Mutational analysis of an antibody Fv against AcpXL

The target is the bacterial acyl carrier protein AcpXL: MAQQVEPQVLALLERYNPKKIEVTRETALGDDLNIDSVAAMDVVMEIEDMFEIDVPINQVADLRTVGDLVDLVRRQVEKD

The starting Fv, numbered sequentially along each chain, is: VH: QVQLVESGGGVVQPGTSLRLSCAASGFTVSDNPMHWVRQAPGKGLEWVAIILPDSGRKYYADSVKGRFTISRDNSRNTLYLQMNSLRAEDTAVYYCAKHEREEDGGYDSRIDHWGQGTLVTVSS VL: DIQMTQSPSTLSASVGDRVTITCRASQSVGDFLAWYQQKPGKAPKLLIYKASNLESGVPLRFSGSGSGTEFTLTISSLQPDDFATYYCQQQWIFWTFGQGTKVEIK

Structure prediction before any mutation:
Amino acid sequence: MAQQVEPQVLALLERYNPKKIEVTRETALGDDLNIDSVAAMDVVMEIEDMFEIDVPINQVADLRTVGDLVDLVRRQVEKD
Amino acid sequence: QVQLVESGGGVVQPGTSLRLSCAASGFTVSDNPMHWVRQAPGKGLEWVAIILPDSGRKYYADSVKGRFTISRDNSRNTLYLQMNSLRAEDTAVYYCAKHEREEDGGYDSRIDHWGQGTLVTVSS
Amino acid sequence: DIQMTQSPSTLSASVGDRVTITCRASQSVGDFLAWYQQKPGKAPKLLIYKASNLESGVPLRFSGSGSGTEFTLTISSLQPDDFATYYCQQQWIFWTFGQGTKVEIK
Repeated sequence: MAQQVEPQVLALLERYNPKKIEVTRETALGDDLNIDSVAAMDVVMEIEDMFEIDVPINQVADLRTVGDLVDLVRRQVEKD
Repeated sequence: QVQLVESGGGVVQPGTSLRLSCAASGFTVSDNPMHWVRQAPGKGLEWVAIILPDSGRKYYADSVKGRFTISRDNSRNTLYLQMNSLRAEDTAVYYCAKHEREEDGGYDSRIDHWGQGTLVTVSS
Repeated sequence: DIQMTQSPSTLSASVGDRVTITCRASQSVGDFLAWYQQKPGKAPKLLIYKASNLESGVPLRFSGSGSGTEFTLTISSLQPDDFATYYCQQQWIFWTFGQGTKVEIK
């Protein structure tokens, strides 16, 4: 379950990657993928549905990269 | 052509409840993210709440979480703000606002239309 | 929370002057920044979105620039209609407004 988090989050983020940049753990959510508040709320909603978890949107504000998001999601999945 | 008209403000006592309405025309409320934003007399703007299109997910500023509820009635094309346990610091003009965005995130994302506001005064 | 600080708080200028208002974020917000104009007793009006994009119907004398933590709203030649308070707003995570800059015509 936790080992599938990164591939699934990367696949989800392709919907927010119209410029088809290479997405790595170092890719910036805002500066590289153009994810603002509303987009972040949509992403969180999809992640919560996909993994059946709660993701604190306030903690997303402290994240900079895709890797940070993956790590947050992994931690929430592992709580259960 | 887009119009937002707030109503339901007034003078109330602390600890009471009040429901604000925002009648929308020229667009469909359920197709857009919709906001409430407030402004205390002589002060700046403060974001209060959002309701997302389709899913109807809701997010609140910490200052109102647990006391305020944003909602909508699609058959009336109307947005609401239910305000419970009102406090003096909730005194403000309350605006509803329409959020326009493209599907690819924040590229053209913007709060493009505002109502004229409704005044809520909470005083003893 | 991401805090937004505007300067100056109040600005006096003459018709025809170039006016510059700055907005500083407590952390990077990329280019997710909007500028609003508000006249007394009226709702805010969107001027600039995504740091530098002019909203339809806004006069060309308004422009926005900056990214990350520092942003500027410029009025190239101040007009009598530009007497107002101006707010920046970050839109990276949630929505935070600056305290406002009141522009007064001399």

All structures and binding outcomes described here are computed predictions, not measurements.

The first variant carries VL W92K. The original tryptophan rests against target G30 and I35, and its backbone hydrogen-bonds to S37. Versus the starting design, this variant is probably the stronger binder, and it becomes the working design. The lysine only grazes target D36, S37 and L63, so contacts do not explain the gain, although its charge may suit this acidic surface.

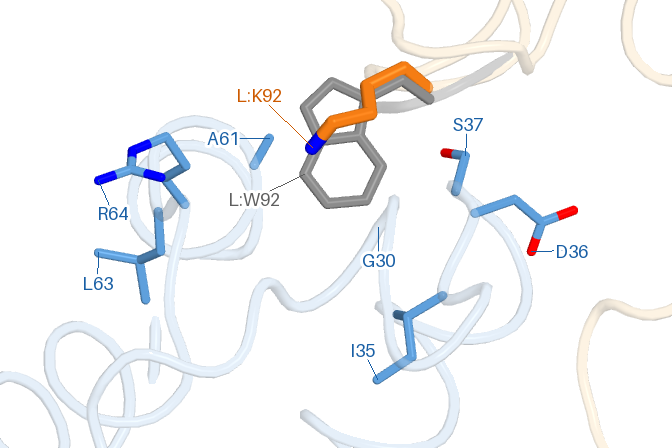
VL W92K, with the old side chain in gray, the new in orange, and target residues including I35, D36 and S37 in blue. Only one of the repeated predictions is pictured each time, with dashes for its possible hydrogen bonds; the text goes by what most predictions agree on, which may be fewer bonds.

VH R101K and VL K92H together replace an arginine that contacts target V38 and forms a salt bridge with D42, and the lightly engaged lysine. This variant is predicted to be a far weaker binder than the working design. It cannot be reliably placed on the target, and neither mutation can be blamed alone.

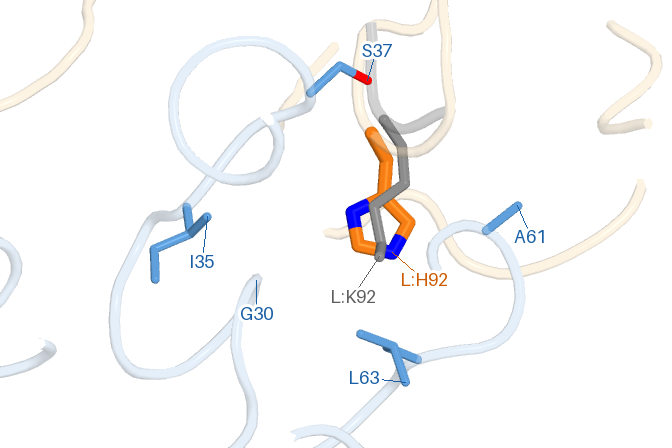
VL K92H beside target G30, I35, S37, A61 and L63.

VL Q91L alters a glutamine whose backbone hydrogen-bonds to that of target S37. Per the model, it probably lowers affinity sharply. No dependable binding orientation emerges. Since leucine could make the same backbone bond, the loss suggests that side-chain polarity or shape matters here.

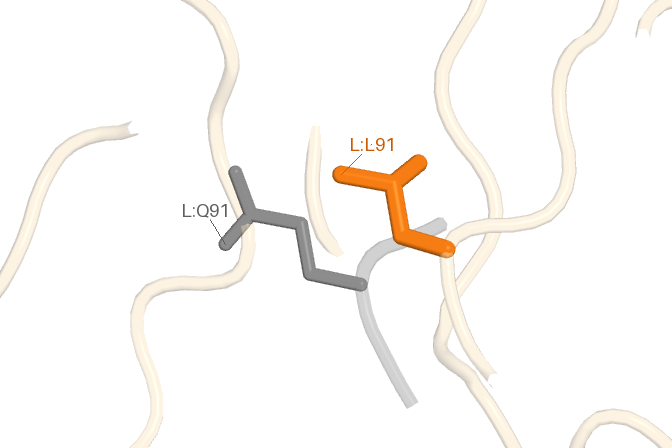
VL Q91L, with no target residue near enough to be drawn.

VL K92Q removes the charge of the lysine that skims target D36, S37 and L63. In this variant, modelled binding is weaker than in the working design, so lysine stays. The glutamine hydrogen-bonds to the backbone of target I35 and S37, while VL Q27 gains a bond to target R64, and VL S28 and G30 to target D31. Positive charge may therefore be worth more here than added hydrogen bonds.

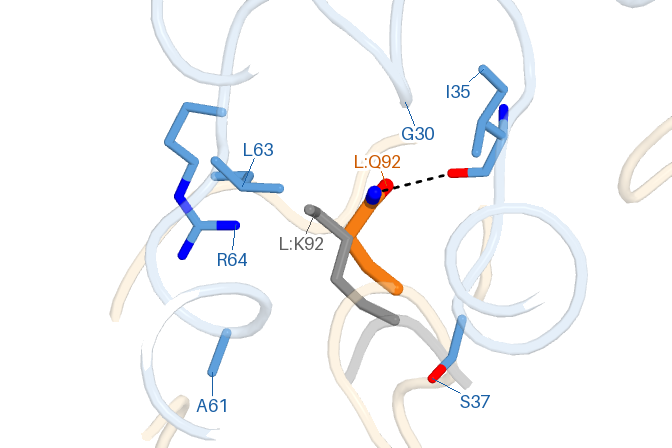
VL K92Q near target I35, S37 and R64.

VH R101D reverses the charge facing target D42, while VH G106W enlarges a glycine whose backbone bonds to target N34. The pair is likely a major setback. No credible complex is obtained; repulsion from target D42 and crowding by the tryptophan are both plausible causes.

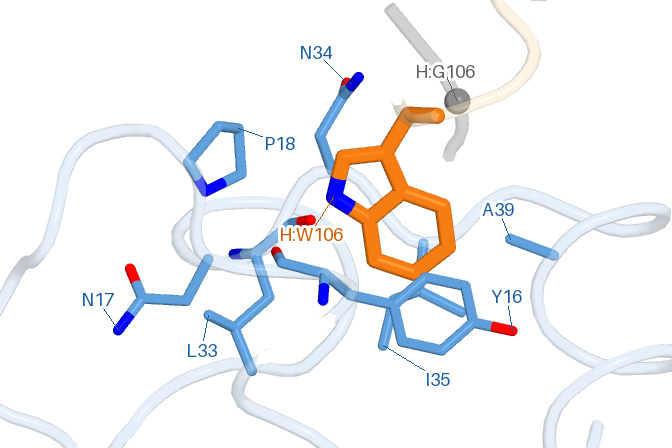
VH G106W laid onto the earlier design's pose, near target Y16, N34 and A39.

VH I50F puts an aromatic ring in place of an isoleucine lying against target M41. The binder bearing it is predicted to fall far short of the working design. The ring reaches target V38 and M41, but the Fv shifts, and VH R101 loses both target V38 and its salt bridge to D42. The site probably lacks room for the larger residue.

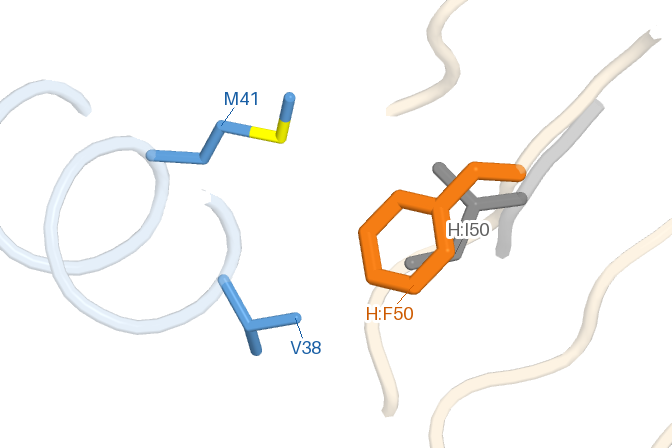
VH I50F with target V38 and M41.

VH R57N is combined with VL F94R. The original arginine contacts target M45 and pairs with E48, while the phenylalanine lies against target M41 and I57. Versus the working design, this variant is probably much the weaker binder. Its placement is uncertain. Losing a salt bridge or bringing charge into a hydrophobic patch could each be responsible.

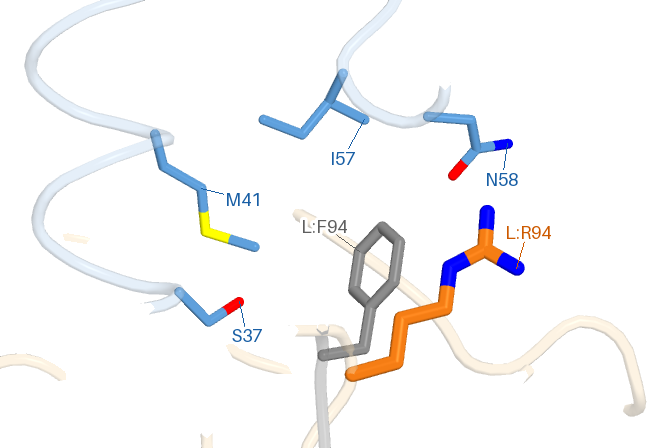
VL F94R laid onto the earlier design's pose, near target S37, M41, I57 and N58.

VL I93N and VL W95F change an isoleucine touching target A61 and a tryptophan covering target S37, V38 and M41. The result is a stronger predicted binder, and both mutations enter the working design. Each new residue keeps those contacts, the asparagine adds a hydrogen bond to target D62, and VL K92 gains one to the backbone of target A61. The new bonds or a better-fitting ring may account for the gain, but their effects cannot be separated.

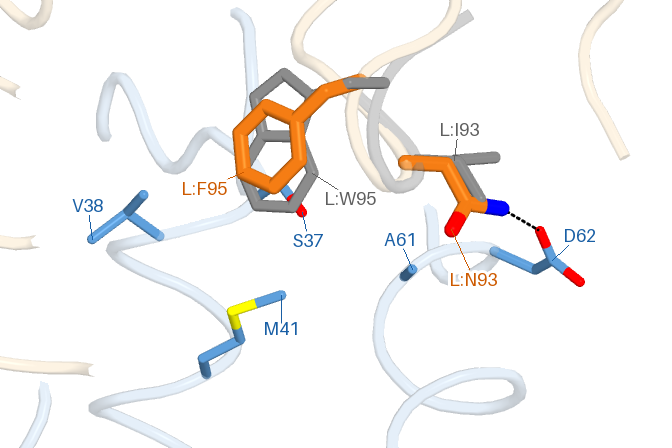
VL I93N and W95F with target S37, V38, M41, A61 and D62.

VL G30D adds an acidic side chain where glycine scarcely reaches target D31. Per the model, it probably boosts affinity, and it is carried forward. The aspartate sits near the like charge of target D31, so its own contact does not explain the result. The benefit may be indirect: VL Q27 gains a hydrogen bond to target D62, although VL K92 loses its bond to target A61.

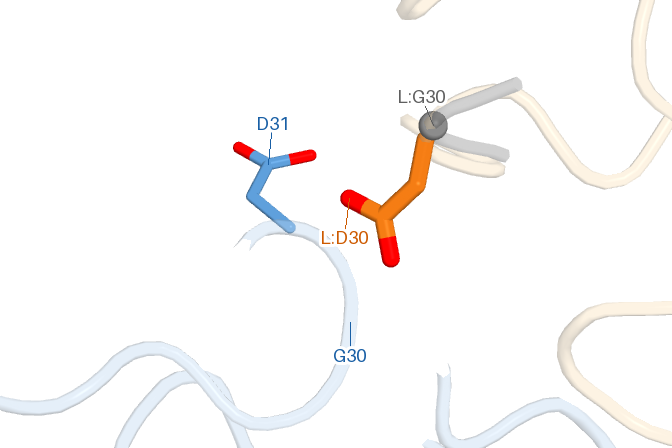
VL G30D opposite target G30 and D31.

VL F94L replaces the ring that now contacts target M41. In this variant, binding is expected to be about as strong as in the working design, which is retained. Leucine keeps the backbone hydrogen bond to target S37 but loses M41, suggesting that this ring contact is dispensable.

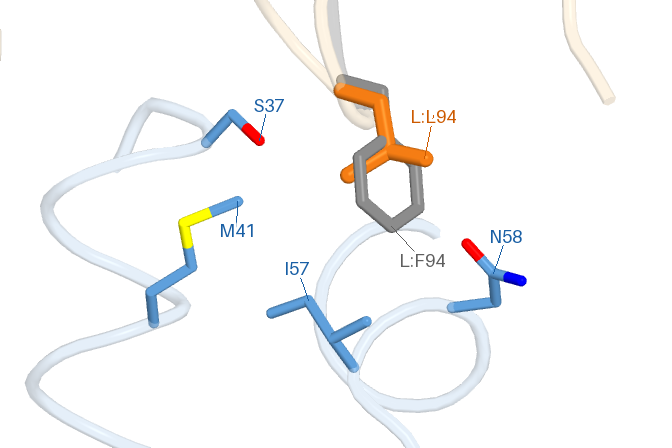
VL F94L near target S37, M41, I57 and N58.

VH G106N changes a glycine that has no persistent target contact in the working design. It is likely a wash and is not adopted. The asparagine touches target Y16 and A39 and hydrogen-bonds to N34 and D36, while VL Q27 loses its bond to target D62. These gains and losses may cancel.

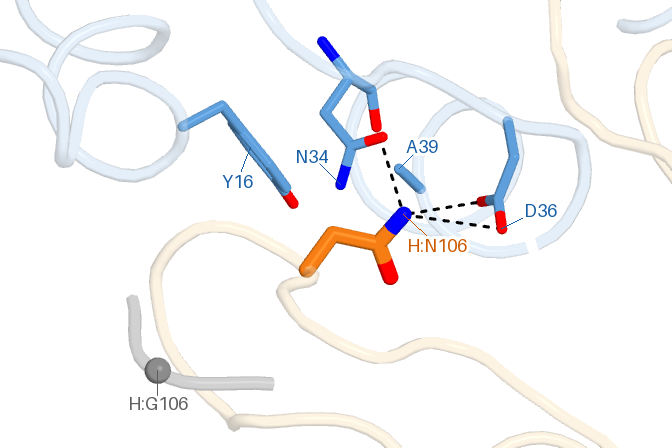
VH G106N, with the old binder laid onto the new pose, near target Y16, N34, D36 and A39.

VH R57M removes the arginine paired with target E48, and VL F32Y adds a hydroxyl to a ring seated on target G30, N34, I35 and D36. The binder bearing both is predicted to perform far below the working design. No reliable complex results. Methionine cannot form the salt bridge, and the hydroxyl may fit poorly, but neither effect is isolated.

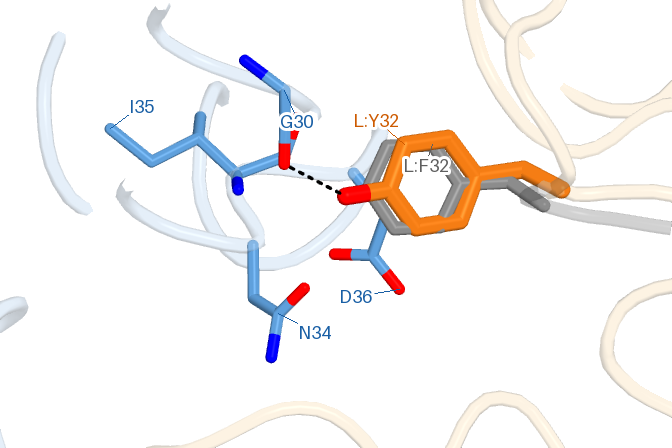
VL F32Y against target G30, N34, I35 and D36.

VH R101H replaces the arginine that contacts target V38 and pairs with D42. Versus the working design, this variant is probably an equally good binder, and arginine stays. Histidine hydrogen-bonds to target D36 and lies against D36, V38 and A39, which apparently compensates for the missing salt bridge.

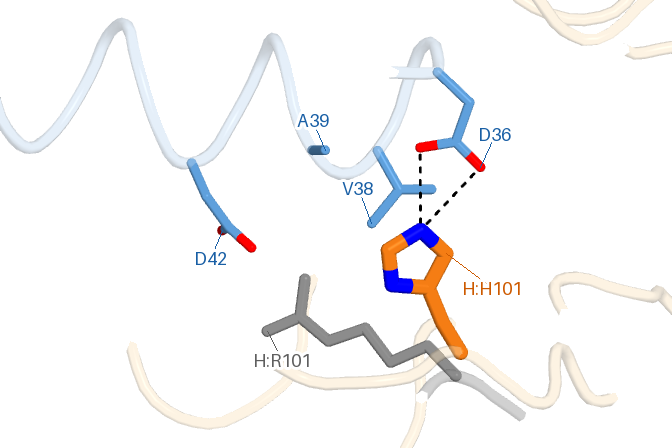
VH R101H with target D36, V38, A39 and D42.

VL Q91D and VL F94L alter two residues whose backbones bond to target S37, the phenylalanine also touching M41. The variant is predicted to be about as effective a binder as the working design, which stands. The aspartate bonds further to target S37, as do the backbones of VL K92 and N93, but it lies near the negative target D36. The leucine loses target M41, and VL F95 loses target V38. Extra bonding may offset the repulsion and looser packing.

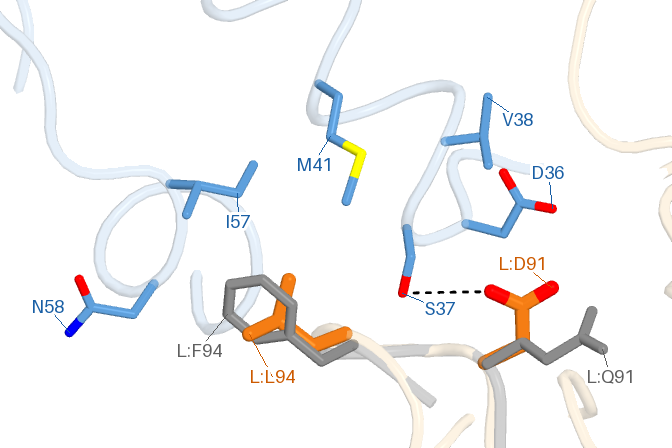
VL Q91D and F94L near target D36, S37, V38 and M41.

VL D30H and VL F32Y change the aspartate beside target D31 and the ring over target G30 and N34 to D36. In this variant, computed binding is far weaker than in the working design. Histidine hydrogen-bonds to target D31 and tyrosine to the backbone of target G30 and I35, yet VL Q27 and N93 both lose their bonds to target D62. The new interactions may draw the loops away from a more useful arrangement.

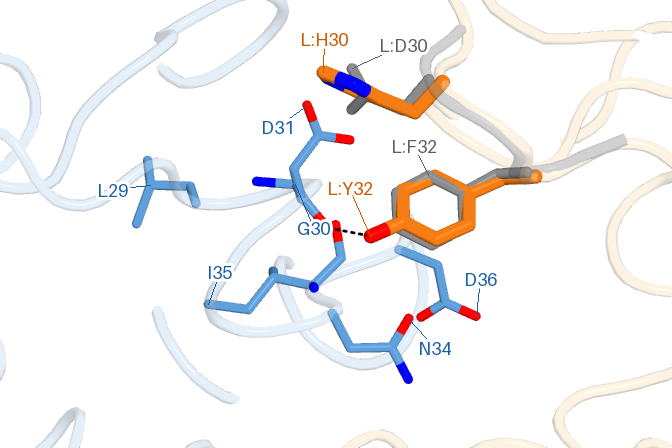
VL D30H and F32Y with target G30, D31, N34, I35 and D36.

VL Q91N shortens the glutamine whose backbone pairs with target S37. Predicted binding is essentially unchanged, and glutamine is kept. Asparagine preserves that bond and touches target D36, while VL Q27 loses its bond to target D62. A smaller polar residue seems to serve equally well.

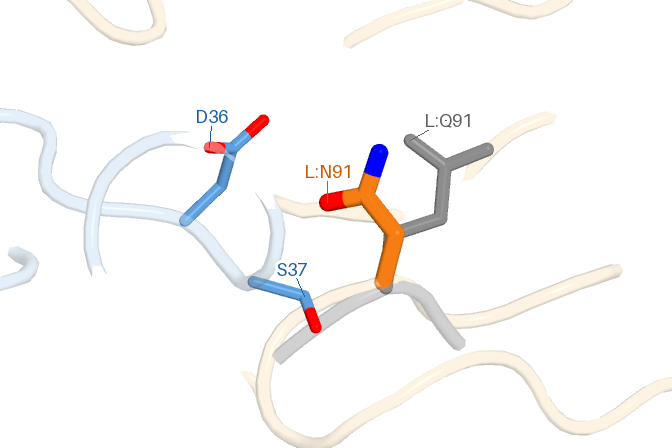
VL Q91N beside target D36 and S37.

VL D30E lengthens the acid near target D31, and VL Q91R places a long, basic side chain on the residue bonded to target S37. The combination is likely a large setback. Glutamate remains near target D31 and arginine forms a salt bridge with target D36, but VH R101 loses target V38, and VL Q27 and N93 lose their bonds to target D62. Accommodating either longer side chain may disturb the wider interface.

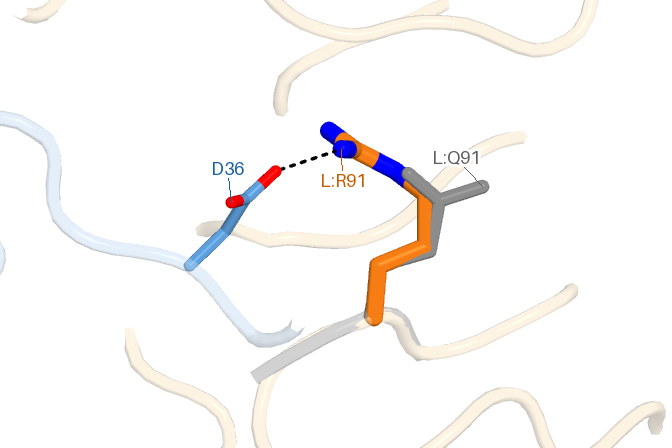
VL Q91R next to target D36.

The best design overall carries VL G30D, W92K, I93N and W95F. It has a confidently modelled interface and is predicted to bind far better than the starting Fv: VH: QVQLVESGGGVVQPGTSLRLSCAASGFTVSDNPMHWVRQAPGKGLEWVAIILPDSGRKYYADSVKGRFTISRDNSRNTLYLQMNSLRAEDTAVYYCAKHEREEDGGYDSRIDHWGQGTLVTVSS VL: DIQMTQSPSTLSASVGDRVTITCRASQSVDDFLAWYQQKPGKAPKLLIYKASNLESGVPLRFSGSGSGTEFTLTISSLQPDDFATYYCQQQKNFFTFGQGTKVEIK

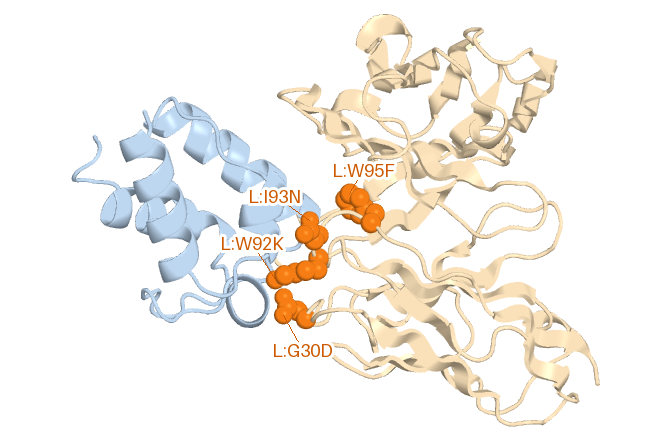
The final complex, with the target in pale blue, the binder in pale orange and the mutated side chains as orange spheres.

The predictions favor a binder that covers the hydrophobic patch at target V38 and M41 without crowding it. VH I50, L52 and Y59 and VL F94 and F95 provide this cover, with isoleucine preferred to phenylalanine at VH 50 and leucine acceptable at VL 94. Around the patch, VH R57 pairs with target E48 and VH R101 with target D42, although histidine can stand in at VH 101. VL F32 covers the target loop from N34 to D36, to which VL K50 and VH S109 hydrogen-bond, and the backbones of VL 91 and 94 hold target S37.

They also favor a modest polar residue at VL 91, lysine at VL 92, aspartate at VL 30, and asparagine at VL 93, bonded to target D62, together with phenylalanine at VL 95. Leucine at VL 91 and an aromatic ring at VH 50 are the clearest things to avoid. Replacing VH R57 or introducing VL F32Y is suspect, as are arginine at VL 91 or 94 and lysine or aspartate at VH 101, though each appears only alongside another mutation. Added hydrogen bonds or salt bridges do not by themselves improve predicted binding, and are best weighed against what the rest of the interface gives up.